# Reading the interface of a minibinder against YcnE

The starting design is an 87-residue minibinder with three helices, two of which lie against a mostly helical patch of its target, the putative monooxygenase YcnE from Bacillota. All structures and outcomes here are predicted rather than measured, and real binding may differ.

Target sequence: MIVLIAKSVVPQKNKEAFLQVAEKLVSETRKEAGCIFYDFVKDSNEENVYYFVEKYTDQEAVEAHKNSEHFVTYAPKMRALREDAQLIQCDVLTFE

Starting design: SDFDDGLEPDVVLDIVKSMIDFVEHTPLSQEHKLMLIREMLRALRRLRERMRRNGYGGTEEERRNIRMTEELIRYLQRLLREVRQEN

Predicted complex (target, then binder):
């Protein structure tokens, strides 16, 4: 299983527009068969910082997400609205 | 959908430029390229109409945004023709 953590730093002037696009992306992504969860969250301590916290069954599911119509529709719009970003991909560790 | 509702002209132009960059540098299906190009053209034509209706263009920045809007429309019309002829 794979976890993605996508940080976005969004200027105040673009906040409303970014949140509207993010809401639509969340709604559609959660319908994907390979998406275990997809959460859009705000940093509790930094006003303009948001994260997508995402979990997928495997790498094929991650690629399916990136090729989806909703990703293609919304990702470039969100990119224009943020001033900074970071993406971290993690493999889920298994413990007994 | 109409992503440009309520957005200032410079923000609409920034989004369109981001969408153009995405089309040019991401492996996308022909169907997805056409979808994005048509959406950009719709947004730019709506922006142009709004600018004309509101008497936009009183400052150098505003005139620059008008020119950019027209340039992007012409560019996207060419790109649309090219993408339609792929394969």

The binder's first helix runs along the target from Val72 to Leu81, while its second meets target Glu69, Val72 and Lys77. Each mutant makes one change to the binder and is compared with the reference, the best design so far.

## The first helix and the loop that follows

Ile15Trp replaces a first-helix residue nestled against target Lys77, Ala80 and Leu81. The mutant underperforms the starting design by a wide margin in silico, and it can no longer be placed reliably on the target. The indole ring is probably too large for the space isoleucine fills.

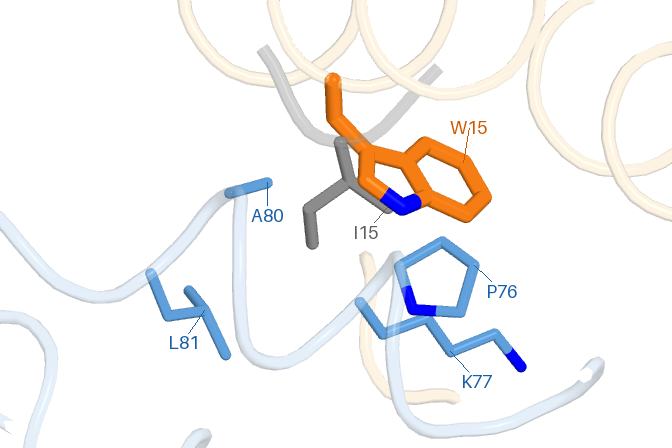
Ile15Trp, with the old side chain in gray, the new one in orange, and target Pro76, Lys77, Ala80 and Leu81 in blue. In every panel, a dashed line is a polar contact in that particular model; a bond that most other predictions lack is treated as absent in the text.

Leu28His alters a loop residue resting on target Val72. This mutant underperforms. Histidine still reaches Val72, but its polar ring is likely a poorer partner for valine's methyl groups.

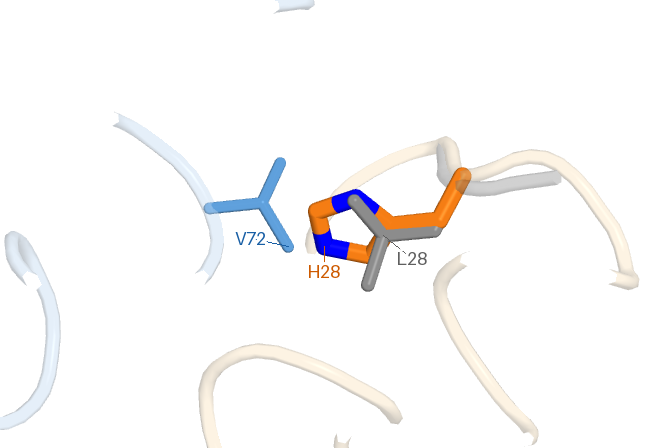
Leu28His beside target Val72.

In the same loop, Thr26Glu replaces a threonine that has no lasting contact with the target. It outperforms the reference and is carried forward. Glu26 forms a salt bridge with target Arg79, and binder Phe22 now touches that arginine too. A long, hydrophilic side chain may suit this loop, though one comparison cannot separate that effect from the charge pairing.

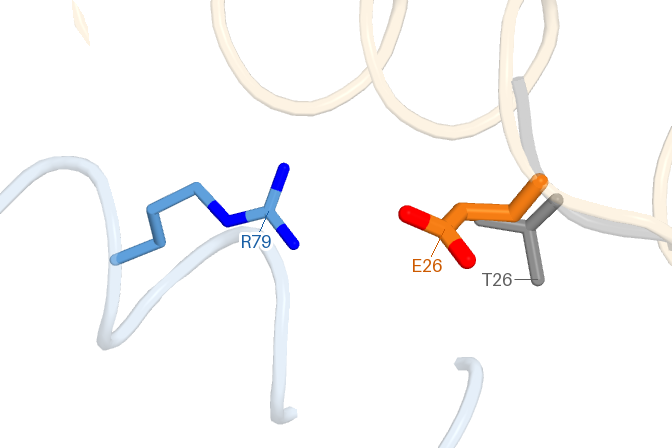
Thr26Glu beside target Arg79.

## Across the two contact helices

On the second helix, Met35Lys changes a residue lying against target Glu69. The mutant underperforms badly, even though lysine keeps that contact, adds a salt bridge to Glu69 and hydrogen-bonds to target Thr73. Binder His32 also gains a hydrogen bond to Glu69. These bonds may not repay the cost of drawing a charged group out of water.

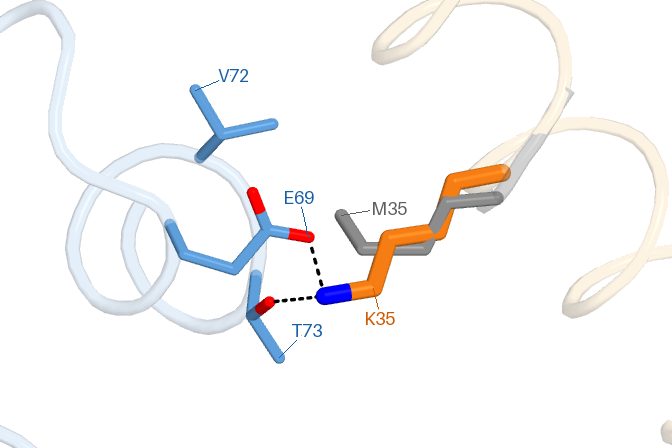
Met35Lys with target Glu69, Val72 and Thr73.

Met19Glu puts an acid where the first helix covers target Pro76 and Lys77. It performs about like the reference and is not kept. Glutamate preserves both contacts and forms a salt bridge with Lys77, while binder Phe3 reaches target Val21. Its flexible stem plausibly stands in for that of methionine.

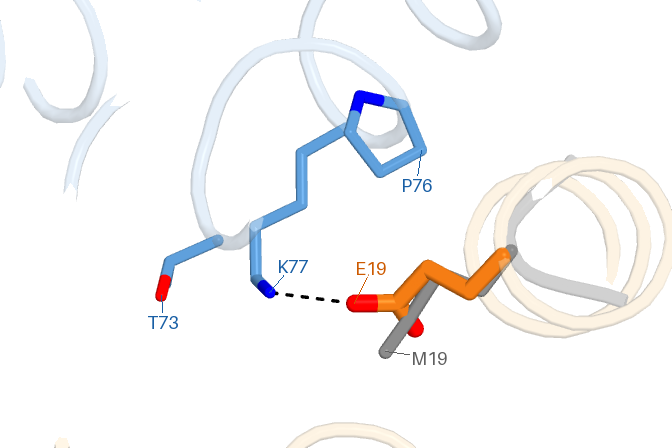
Met19Glu with target Thr73, Pro76 and Lys77.

Phe22Tyr adds a hydroxyl to a first-helix ring that spans target Val72, Ala75, Pro76 and Arg79. The two designs come out roughly level, so phenylalanine stays. Tyrosine retains all but the Ala75 contact, suggesting that the shared aromatic ring does most of the work.

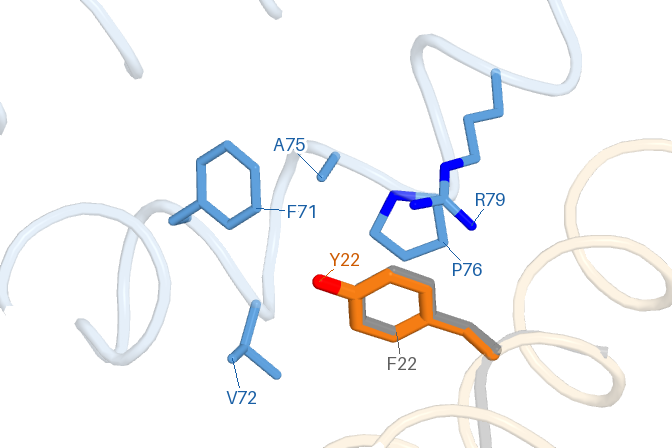
Phe22Tyr among target Phe71, Val72, Ala75, Pro76 and Arg79.

## The loops and the flanks of the site

Glu26Ile swaps the loop glutamate paired with target Arg79 for a branched hydrocarbon. The result underperforms in silico. Isoleucine makes no persistent target contact, and binder Phe22 loses target Val72, although binder Ser18 gains hydrogen bonds to Arg79. A nonpolar side chain with nothing to cover is probably a liability here.

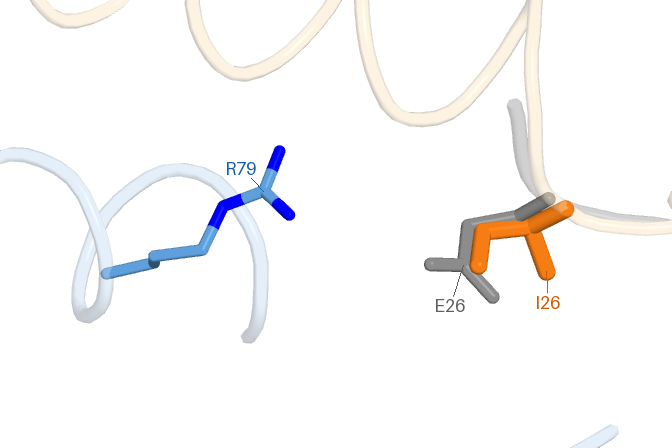
Glu26Ile beside target Arg79.

Near the binder's N-terminus, Phe3Met changes a loop residue that leans on target Lys77. The mutant underperforms. Methionine touches target Val21 as well as Lys77, so lost contacts are not the explanation; a flat, rigid ring may simply cover the lysine's carbon chain better.

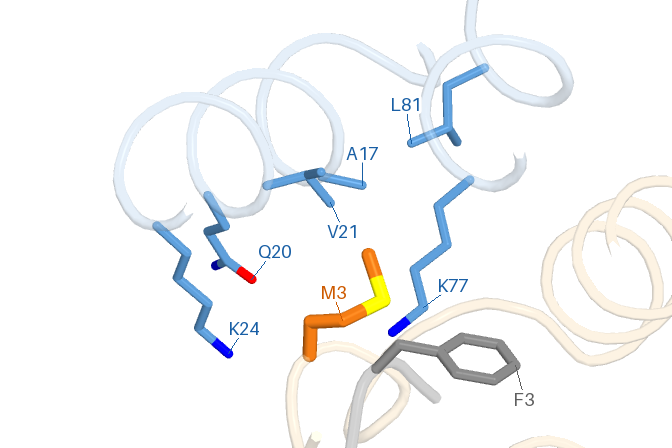
Phe3Met with nearby target residues, including Val21, Lys24, Lys77 and Leu81.

Met35Asn puts a short amide in place of the methionine against target Glu69. It underperforms by a large margin. Asparagine only grazes Glu69. Taken with the lysine mutant, this suggests that position 35 needs both reach and nonpolar character.

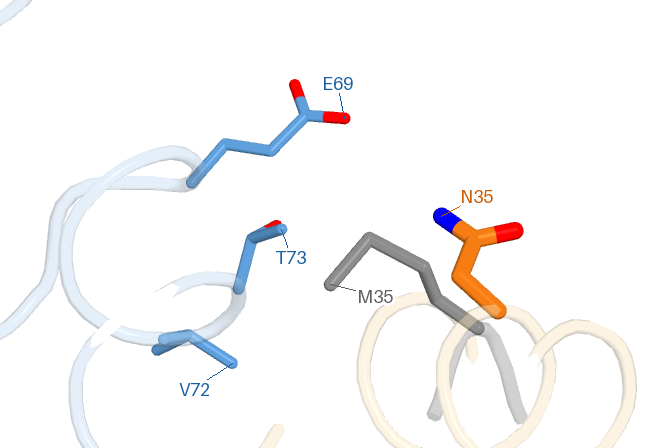
Met35Asn with target Glu69, Val72 and Thr73.

Asp14Met replaces a first-helix residue that just brushes target Ala80. Performance is essentially unchanged, and aspartate remains. Methionine settles onto Ala80 and binder Met35 gains contact with target Val72, but the added packing may be too peripheral to matter.

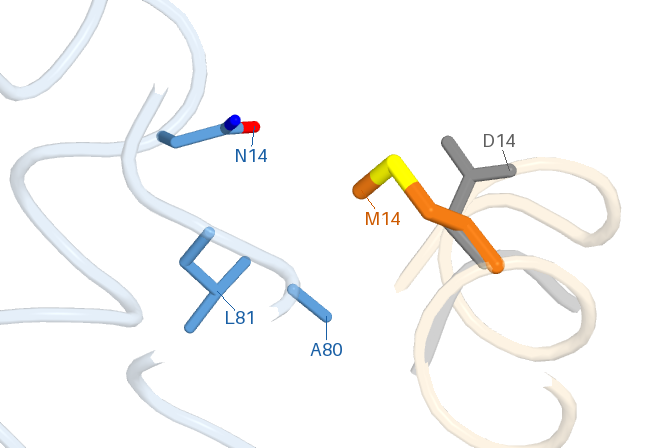
Asp14Met with target Asn14, Ala80 and Leu81.

Glu26Lys reverses the charge of the residue bridging to target Arg79. This mutant outperforms the reference and takes its place. Lys26 sits near the like-charged Arg79, which cannot itself explain the gain. Meanwhile, binder Ser18 trades packing on target Ala80 for Pro76 and gains hydrogen bonds to Arg79, and binder Phe22 loses target Val72. Those hydrogen bonds also appear with isoleucine, so they are unlikely to be the whole reason. Since lysine and glutamate both surpass threonine and isoleucine, the loop seems to prefer a long, hydrophilic side chain of either charge.

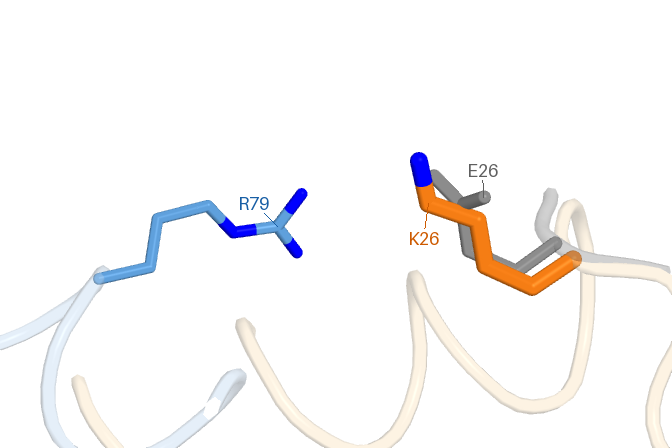
Glu26Lys beside target Arg79.

Gly6Pro alters a position in the N-terminal loop that has no regular contact with the target. The mutant underperforms severely. Proline makes no such contact either, and binder Ser1 loses its hydrogen bond to target Lys24. The proline ring may forbid a backbone shape that glycine allows.

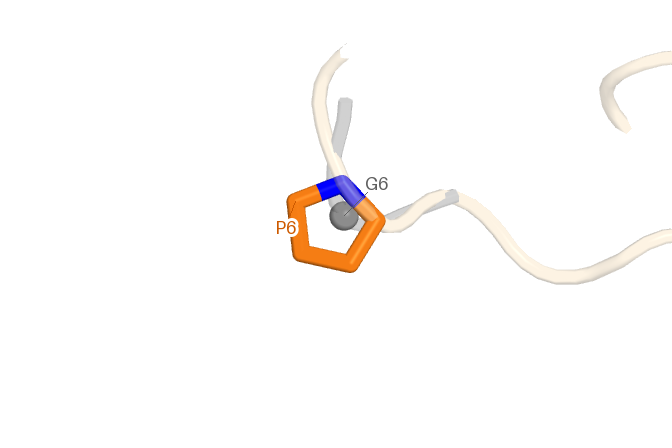
Gly6Pro, with no target residue near enough to show.

## The helices and the link between the first two

His32Trp enlarges a second-helix residue that touches target Glu69 and Val72. In silico, it greatly underperforms the reference. Tryptophan leaves Val72 and lies against target Asn67, Ser68 and Glu69. Distant contacts shift too: binder Leu7 meets target Ala17, binder Phe22 meets target Phe71, and binder Ser1 loses its bond to target Lys24. The larger ring probably nudges the whole binder into a less favorable position.

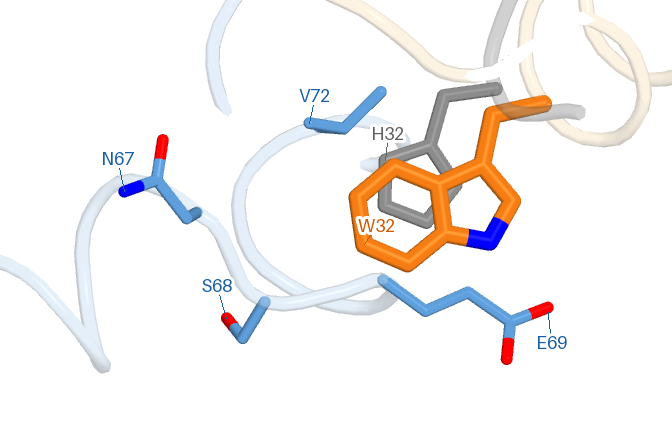
His32Trp with target Asn67, Ser68, Glu69 and Val72.

Gln85Ala trims a third-helix residue that does not engage the target. The mutant is on a par with the reference and is set aside. Alanine also stays clear of the target, consistent with a position outside the interface.

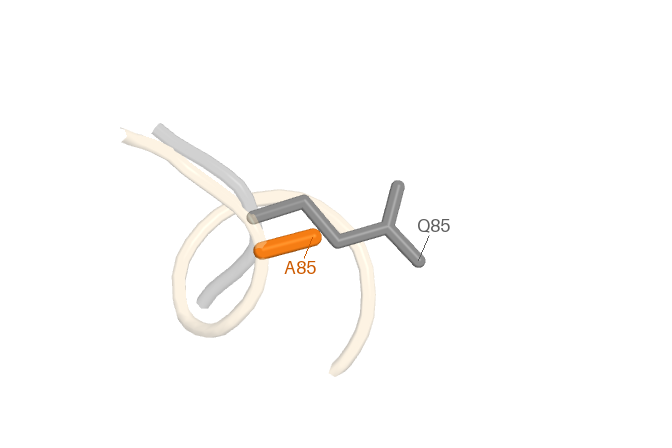
Gln85Ala, with no target residue in range.

Met19Val shortens a first-helix side chain that, in the current reference, rests on target Pro76. It underperforms heavily. Valine still touches Pro76, but among other shifts, binder Ser18 moves its packing from Pro76 to target Ala80 and binder Phe22 loses target Ala75. Unlike methionine and glutamate, valine branches next to the backbone, which may suit both the helix and its fit less well.

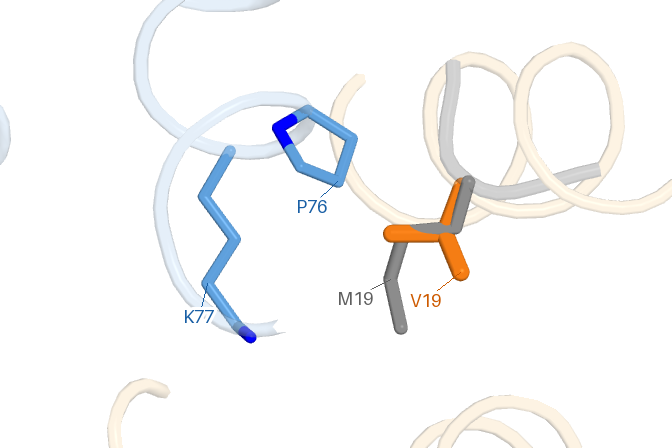
Met19Val with target Pro76 and Lys77.

Ser18Trp replaces a small first-helix residue that fits against target Pro76 and hydrogen-bonds to its backbone and to target Arg79. The mutant underperforms drastically, and no dependable bound arrangement emerges. Tryptophan lacks the serine hydroxyl and likely cannot fit where the two helices approach so closely.

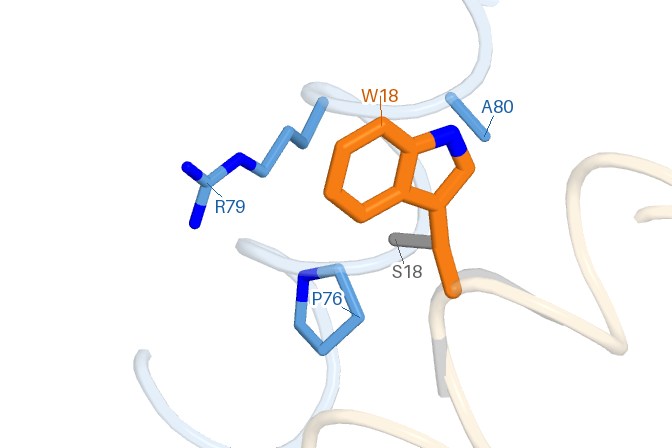
Ser18Trp with target Pro76, Arg79 and Ala80.

Ser29Ile changes a residue in the loop before the second helix, where serine has no sustained target contact. It outperforms in silico and becomes the reference. Isoleucine has no such contact either, so the interface does not explain the gain; an effect on the loop's shape is one possibility.

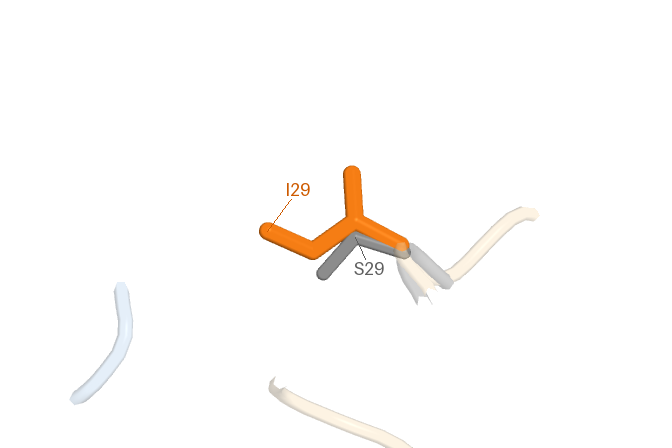
Ser29Ile, with no target residue close enough to draw.

Phe22Tyr is now made in this reference, where phenylalanine covers target Ala75, Pro76 and Arg79. It neither outperforms nor underperforms appreciably, and phenylalanine is retained. Tyrosine touches the same residues, again suggesting that the hydroxyl adds little.

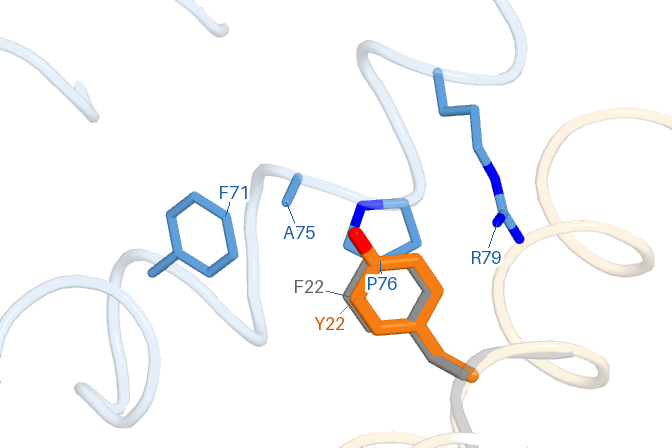
Phe22Tyr with target Phe71, Ala75, Pro76 and Arg79.

## The interface as a whole

The best design carries Thr26Lys, reached by way of glutamate, and Ser29Ile. It far outperforms the starting design in silico, and its interface is predicted with confidence.

Final design: SDFDDGLEPDVVLDIVKSMIDFVEHKPLIQEHKLMLIREMLRALRRLRERMRRNGYGGTEEERRNIRMTEELIRYLQRLLREVRQEN

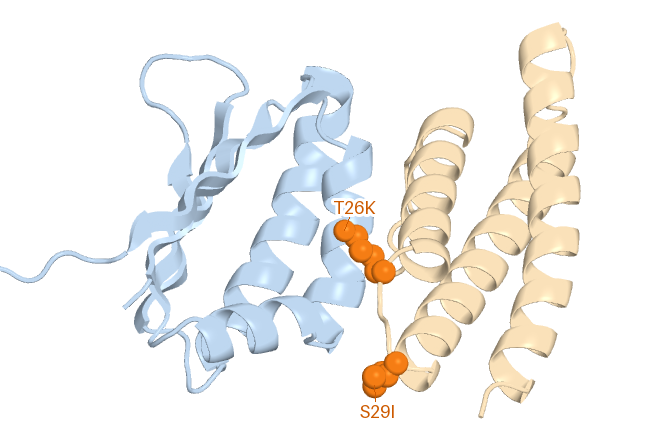
The final complex, with the target in pale blue, the binder in pale orange and the side chains that differ from the start as orange spheres.

Against YcnE, the predictions favor a closely fitted first helix. That means a medium-sized aliphatic residue at binder position 15 against target Lys77, Ala80 and Leu81, and a small hydrogen-bonding serine at 18 beside target Pro76 and Arg79. Over Pro76, they favor a long, flexible side chain at 19 and either phenylalanine or tyrosine at 22.

Around target Glu69 and Val72, the preferred binder residues are nonpolar Leu28 and Met35 and the compact ring of His32, while binder Phe3 suits target Lys77. Binder Asp21 and Glu39 form salt bridges with target Arg79 and Lys77, respectively, and binder Leu36 touches Val72, but no mutant tests their importance. In the binder's loops, the predictions favor glycine at 6, isoleucine at 29 and a long, hydrophilic residue at 26, with lysine the best of those tried.

They disfavor tryptophan at 15, 18 or 32, valine at 19, proline at 6, and polar replacements at 28 or 35. An added salt bridge or contact is not enough, on its own, to expect tighter binding.